How does a binder hold on to a surface where acidic side chains, which must stay paired or hydrated, lie beside small nonpolar patches? That is the problem at this site on a metal-binding protein from Alphaproteobacteria, and the binder is a nanobody. Every structure and outcome here is a computer model's assessment, with nothing measured in a laboratory.

The target: MPDDDQPLLHVCVTCKNAKLPAPGEDDPAHGRVLYERIAVKLQGDAEAPIAVEPIVCMANCEQGCSVAISAPGKWSYLLGHLTPDHADDLITYGAAFRASKKGTVFRSKRPASLYDAIVARFPGMLAKDEEPQT

The starting nanobody, numbered sequentially along its chain: QVQLVESGGGLVQAGGSLRLSCAASGSISDFSTMGWYRQAPGKQREVVATSNKYVPPYYADSVKGRFTISRDNDKNTVDLQMNNLKPEDTADYYCRASRSSGGFGRRNYWGQGTQVTVSS

Predicted starting complex, target first:
Amino acid sequence: MPDDDQPLLHVCVTCKNAKLPAPGEDDPAHGRVLYERIAVKLQGDAEAPIAVEPIVCMANCEQGCSVAISAPGKWSYLLGHLTPDHADDLITYGAAFRASKKGTVFRSKRPASLYDAIVARFPGMLAKDEEPQT
Amino acid sequence: QVQLVESGGGLVQAGGSLRLSCAASGSISDFSTMGWYRQAPGKQREVVATSNKYVPPYYADSVKGRFTISRDNDKNTVDLQMNNLKPEDTADYYCRASRSSGGFGRRNYWGQGTQVTVSS
């Protein structure tokens, strides 16, 4: 029986990392490159641990690049200071998040590149798949 | 809930073509990703092709140029056109769809599968 649920990673596609060279006029923002690297990897993985989607602006552009990870019943986390080179580590982190009942992934369980990446967390909300009721 | 039903499988000679269809009980516009997977006996399931509303379609290297995934809004299906079939394409083919699961998670649904056999 296949797994019916995955955590969702939102990647800000307009964010830039101030420590990287600014993108050229015709080049995508760092967050777009990060998103596309993750998406390509996940599309070819029949056992992908997470889903990924682009988003415009998560109000964290000054600590870019930014991603948010969420799933029903888990704490949600905002990560910052990311670069496109974090793509593989974010997928590894996402698998650990999925395995964690409440979404907490202690520093010792994260890829080293993400030790200090968490900017904020917010509580899980009870999520319902509502069907029409009469 | 959501039901996915595959059709179009069968027996075909090498070099032939088949078109698989995956019909969904809800609107296919509600799914961010729909795709086709396959599993031959004794092998691991692999991604064949995916249609995603955010990026171009993905194709496994073994099927590029021969297979085309498309969404057909009139039939409410996700189709896989398979051309120049080879014996190594023999497998059970499964449709998969993904949509929101509240809290920004994703819920995935699978069809029951349709068998494709390519004879040499």

The nanobody's CDR2 loop meets a target helix carrying Tyr35 and Gln43, while CDR3 runs alongside the target's acidic N-terminal stretch.

What happens with Tyr54Leu/Arg106Lys? In CDR2, Tyr54 hydrogen-bonds to the target's Glu53 and rests against Pro54. In CDR3, Arg106 forms a salt bridge with Glu53, pairs backbones with Gln6 and contacts Leu8 and Ala51. Predicted affinity decreases, and the starting design stays. The pose shifts, leaving Leu54 against target residues 54 to 56 and Lys106 without a lasting partner. Keeping the positive charge does not preserve the contacts, though either substitution could be responsible.

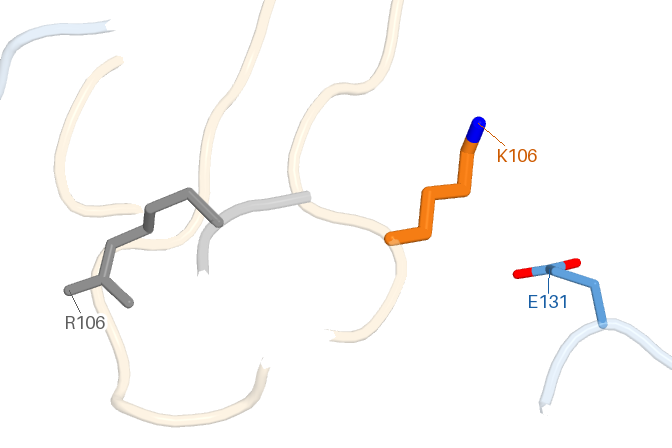
Arg106Lys near the target's Glu131 in superimposed designs, with the old side chain gray, the new one orange and target residues blue. In every panel, a dashed line is a polar contact in that particular model; a bond that most other predictions lack is treated as absent in the text.

What about Phe104Gly, removing a CDR3 ring that lies against the target's Ser70? This is favored by the calculation and becomes the best design so far. Gly104 hydrogen-bonds to Ser70 through its backbone, while the binder's Tyr54 trades its contact with Glu53 for one with Tyr35. Glycine's small size and flexibility probably let the main chain approach more closely.

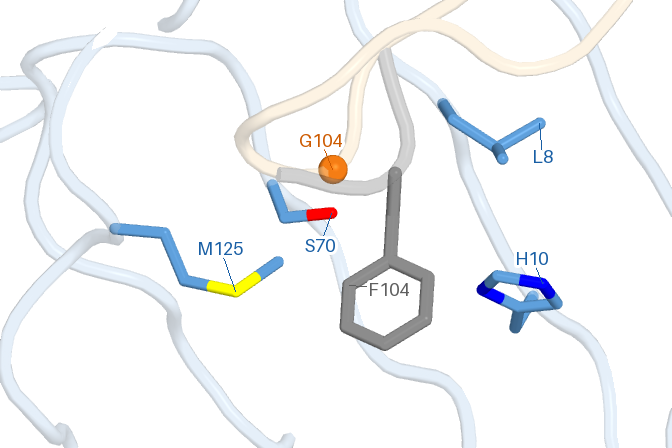
Phe104Gly with the target's Leu8, His10, Ser70 and Met125.

Can one aromatic ring stand in for another, as in Tyr58Trp/Tyr109Phe? Tyr58 in CDR2 covers the target's Gln43 and Gly44, and Tyr109 in CDR3 grazes Asp3. The pair is expected to reduce affinity sharply and is dropped. The model cannot place the binder reliably, so there are no contacts to show whether the larger ring or the missing hydroxyls matter.

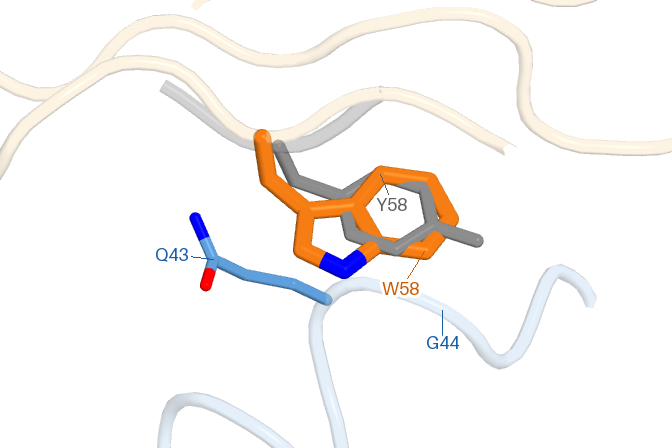
Tyr58Trp, superimposed on the earlier pose, with the target's Gln43 and Gly44.

How does Val55Leu/Gly105Ser fare? Val55 in CDR2 leans on the target's Tyr35, while Gly105 in CDR3 only brushes Gln6, Leu8 and residues 70 to 72. Predicted affinity increases, and both substitutions are kept. Leu55 retains Tyr35 and Ser105 settles against Pro72, although the binder's Thr50 and Trp110 lose hydrogen bonds to Gln43 and Asp4. Slightly larger side chains may fill the interface better, but this round cannot divide the credit.

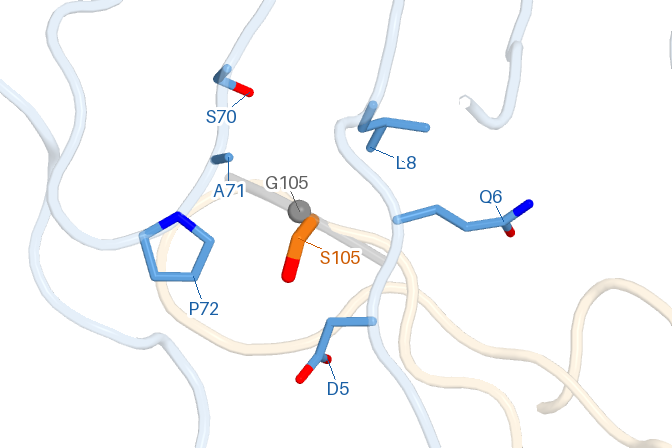
Gly105Ser with the target's Asp5, Gln6, Leu8, Ser70, Ala71 and Pro72.

What should we expect of Ser32His/Tyr54His/Arg106Pro/Asn108His? Ser32 in CDR1 skims the target's Glu53, and Tyr54 lies against Glu53 and Pro54. Arg106 holds Gln6, Ala51 and Glu53, while Asn108 hydrogen-bonds to Asp4 and Gln6. The set is strongly disfavored by the calculation and is discarded. In a shifted pose, His32 remains marginal, His54 meets Tyr35 and Pro54, and His108 keeps a bond to Gln6, but the backbone pairings at 106 and 108 vanish. Proline has neither a backbone NH nor a charge, making it a plausible contributor.

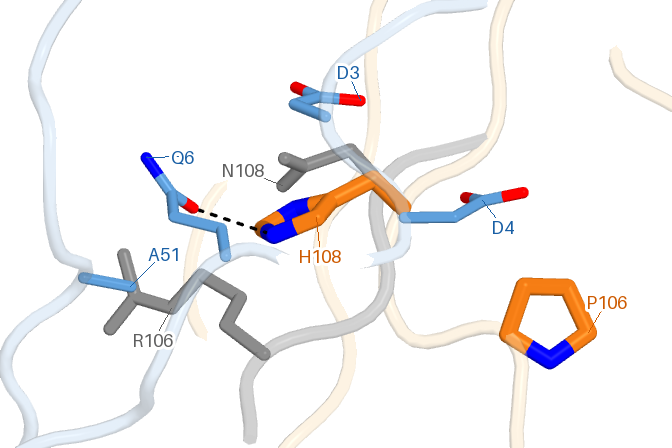
Arg106Pro/Asn108His in superimposed designs, with the target's Asp3, Asp4, Gln6 and Ala51.

And four β-branched residues, Ser32Val/Thr33Val/Ser100Thr/Gly102Thr? In CDR1, Ser32 is at the fringe of the target's Glu53 and Thr33 has no regular partner. In CDR3, Ser100 hydrogen-bonds to Glu53, and Gly102 brushes Pro72, Ala127 and Asp129. The combination is predicted to boost binding and is carried forward. Thr100 keeps the hydrogen bond, and the other three touch little or nothing. The gains appear elsewhere: Leu55 reaches the target's Ala39 and Gln43, and Ser105 bonds to Asp5. Branching may steady the loops, though no substitution is isolated.

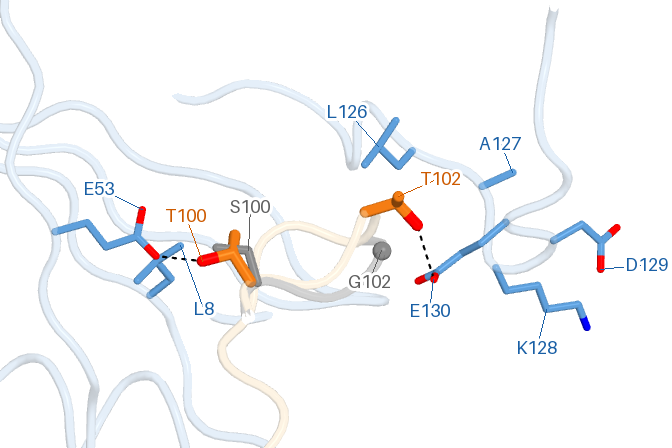
Gly102Thr/Ser100Thr with target residues including Leu8, Glu53 and Leu126.

Where does Gly104Ala/Tyr109Trp lead? Gly104 makes its backbone bond to the target's Ser70, and Tyr109 now rests on Asp3. Predicted affinity decreases steeply, so neither is kept. The binder docks differently, with Ala104 just reaching Gln6 and Trp109 holding nothing steadily. Even a methyl group might disturb the close approach to Ser70, but the bulkier tryptophan is also a suspect.

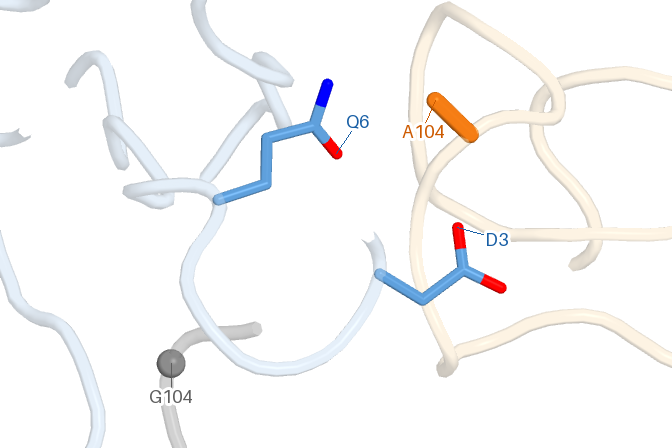
Gly104Ala in superimposed designs, with the target's Asp3 and Gln6.

What follows from Arg96Val/Gly103Asp/Ser105Gly/Arg106Lys, all in CDR3? Arg96 hydrogen-bonds to the target's Gln6, Gly103 sits loosely by Ala71, Pro72 and Leu126, Ser105 engages Asp5 and Pro72, and Arg106 links Gln6, Ala51 and Glu53. These substitutions are predicted to diminish binding greatly and are set aside. No dependable pose emerges. Removing a positive charge and adding a negative one probably suits this acidic surface poorly.

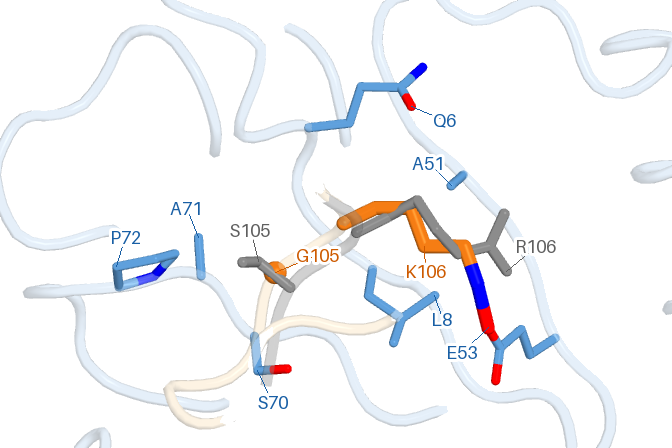
Arg106Lys/Ser105Gly with target residues including Gln6, Ala51, Glu53 and Pro72.

Suppose the charges are conserved, with Arg96Lys/Gly103Thr/Gly104Ile/Arg106Lys? The arginines bond to the target's Gln6, Arg106 also to Glu53, while Gly103 skirts Pro72 and Gly104 bonds to Ser70. This variant is heavily disfavored by the calculation and goes no further. None of the four new residues holds a contact, and Leu55 loses the target's Ala39 and Gln43. Lysine lacks arginine's broad array of hydrogen-bond donors, and replacing both glycines may also reshape the loop.

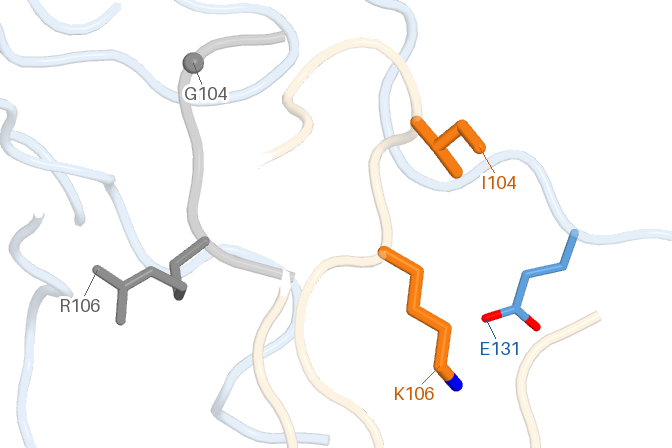
Arg106Lys/Gly104Ile in superimposed designs, with the target's Glu131.

How does CDR3 respond to Thr102Ile/Gly104Asp/Ser105Pro/Tyr109Leu? Thr102 grazes the target's Leu126, Gly104 bonds to Ser70, Ser105 meets Asp5 and Pro72, and Tyr109 covers Asp3. A large drop in affinity is predicted, and the best design so far stands. The model finds no convincing placement. An added carboxylate and a rigid proline could each upset the loop, but the cause is unresolved.

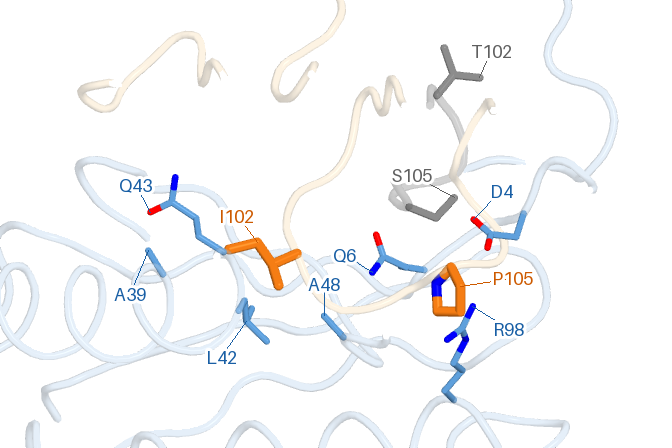
Thr102Ile/Ser105Pro, superimposed on the earlier pose, with target residues including Asp4, Gln6 and Gln43.

What does Tyr58Arg do on its own, replacing the ring over the target's Gln43 and Gly44? It is expected to reduce affinity and is not kept. Arg58 still contacts Gln43 and adds a hydrogen bond to the backbone of Val40, and the binder's Tyr37 and Thr50 gain bonds too. However, framework residues Tyr37 and Val47 both lose the target's Ala46, and Val47 loses Asp45. The added hydrogen bonds apparently do not repay the lost packing.

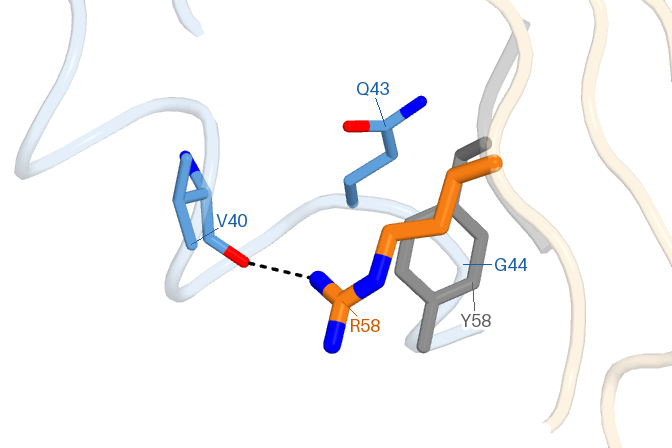
Tyr58Arg with the target's Val40, Gln43 and Gly44.

What of two polar replacements, Leu55Glu/Tyr109Asn? Leu55 nestles among the target's Tyr35, Ala39 and Gln43, and Tyr109 lies on Asp3. The pair is predicted to diminish binding severely and is rejected. No trustworthy pose remains. A carboxylate would be costly to bury on that largely nonpolar helix patch, though losing the ring at 109 may matter as well.

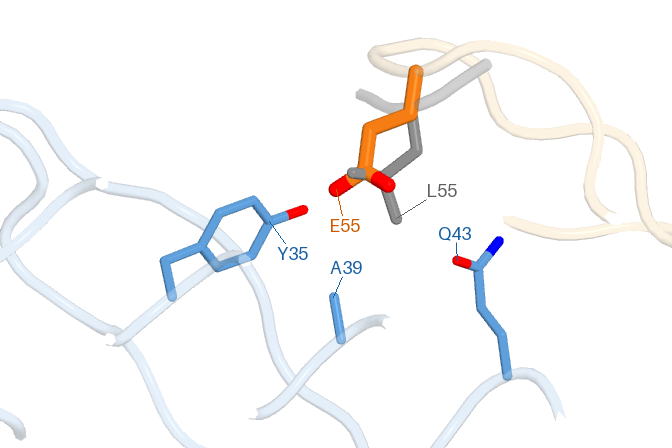
Leu55Glu, superimposed on the earlier pose, with the target's Tyr35, Ala39 and Gln43.

Does Pro57Ile matter, at a CDR2 position with no regular target contact? Predicted affinity is essentially unchanged, and proline stays. Ile57 also makes no lasting contact, which probably explains the tolerance. A new salt bridge between the binder's Arg107 and the target's Glu131 brings no evident gain.

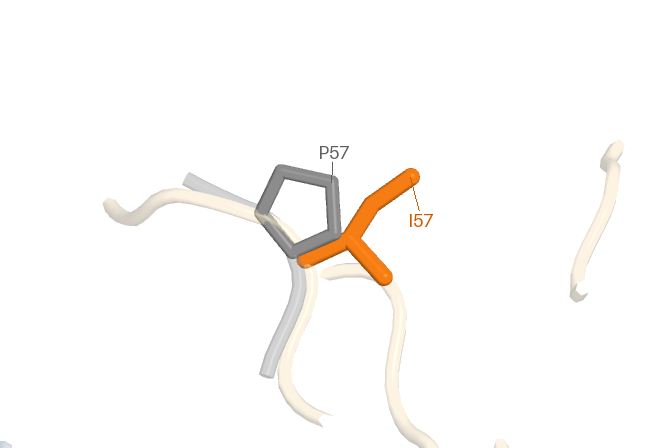
Pro57Ile, with no target residue close enough to draw.

What comes of Tyr58Phe/Gly103Asn/Ser105Arg/Arg107His? Tyr58 covers the target's Gln43 and Gly44, Gly103 lies near Pro72, Ser105 touches Asp5 and Pro72, and Arg107 forms a salt bridge with Asp5. The calculation strongly disfavors the set, and it is dropped. With no reliable pose, we can only speculate that disturbing both partners of Asp5, or crowding Pro72 with arginine, is costly.

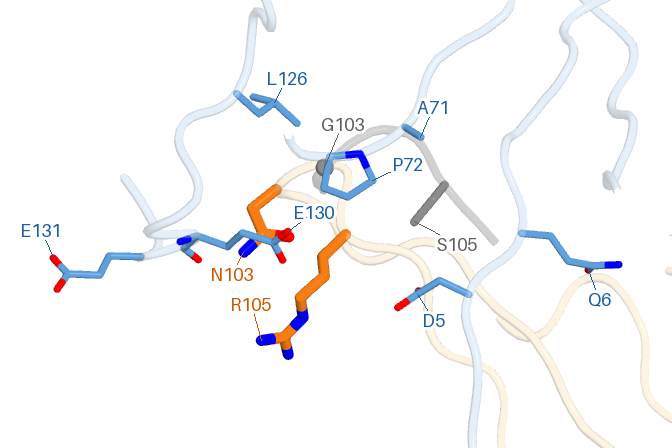
Ser105Arg/Gly103Asn, superimposed on the earlier pose, with target residues including Asp5, Gln6 and Pro72.

What if Thr102Gly/Ser105Gly restores two original glycines? Thr102 only brushes the target's Leu126, whereas Ser105 bonds to Asp5 and contacts Pro72. The calculation sees little difference, so the best design so far is retained. Gly102 has no steady partner, and Gly105 takes over the backbone bond to Ser70 from Gly104. Neither side chain seems essential, perhaps because the flexible loop can reach Ser70 another way.

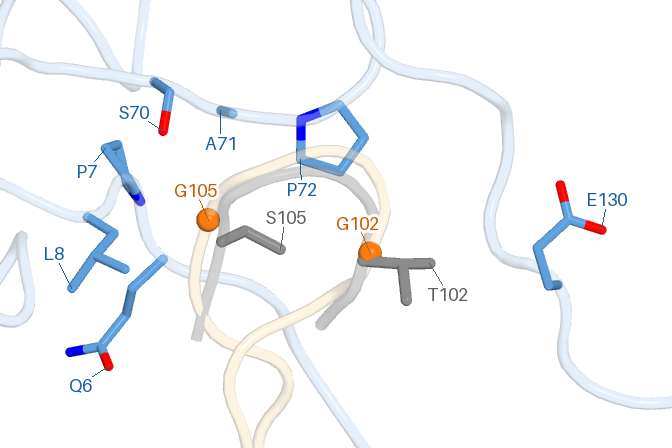
Ser105Gly/Thr102Gly with target residues including Gln6, Leu8, Ser70 and Pro72.

How do the hydrophobic substitutions Thr50Val/Gly104Leu behave? Thr50 in CDR2 lightly touches the target's Gln43, and Gly104 bonds to Ser70. They are expected to reduce affinity substantially and are not adopted. The binder takes another pose, with Val50 still near Gln43 but Leu104 against Ala46. Every replacement of Gly104 has fared badly, always alongside other changes. Since the original phenylalanine also docked, glycine looks preferred rather than indispensable.

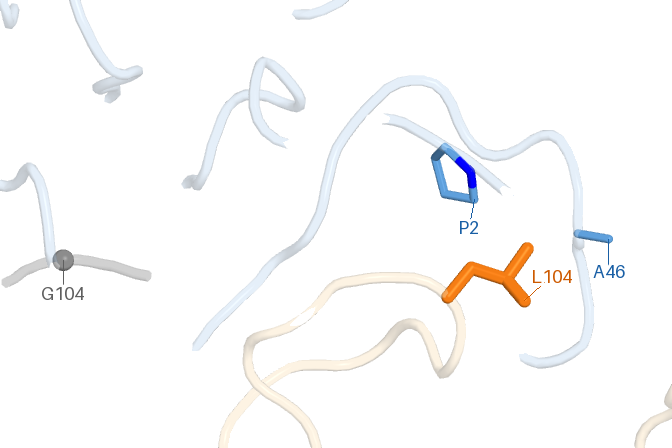
Gly104Leu in superimposed designs, with the target's Pro2 and Ala46.

The best design overall therefore carries Ser32Val/Thr33Val/Val55Leu/Ser100Thr/Gly102Thr/Phe104Gly/Gly105Ser. Its predicted affinity is far higher than the starting design's, and its interface is modelled with confidence.

Its sequence: QVQLVESGGGLVQAGGSLRLSCAASGSISDFVVMGWYRQAPGKQREVVATSNKYLPPYYADSVKGRFTISRDNDKNTVDLQMNNLKPEDTADYYCRASRTSTGGSRRNYWGQGTQVTVSS

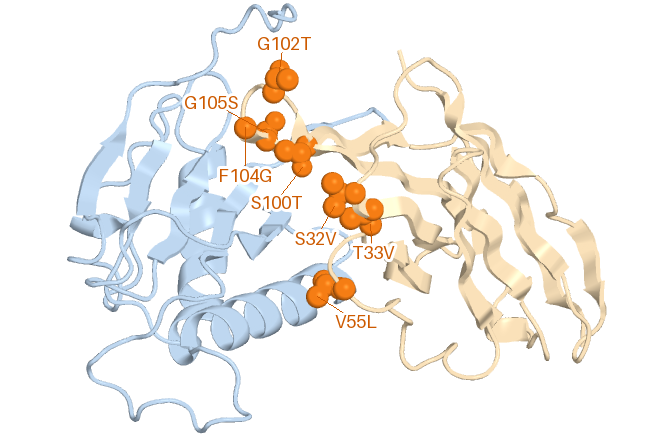
The final complex, with the target pale blue, the binder pale orange and side chains that differ from the start as orange spheres.

So what does this target want? The predictions favor a CDR3 that pairs its backbone with the target's Asp4 and Gln6, through Asn108 and Arg106, and supplies hydrogen-bond donors and positive charge: Arg96 for Gln6, Arg107 for Asp5, and Arg106 and a hydroxyl at 100 for Glu53. They favor glycine at 104, the only gain traced to a single substitution, and a small residue at 105.

Along the target's helix and the loop after it, the predictions favor packing, with an aliphatic residue such as leucine at binder position 55, tyrosine at 58, and framework Tyr37 and Val47 against the target's Ala46. Binder Tyr54 and Tyr109 are best retained, while positions 57 and 102 appear more tolerant. They disfavor arginine at 58 and, on the weaker evidence of combined substitutions, lysine for Arg106, proline at 105 or 106, side chains at 104, and acidic residues at 55, 103 or 104.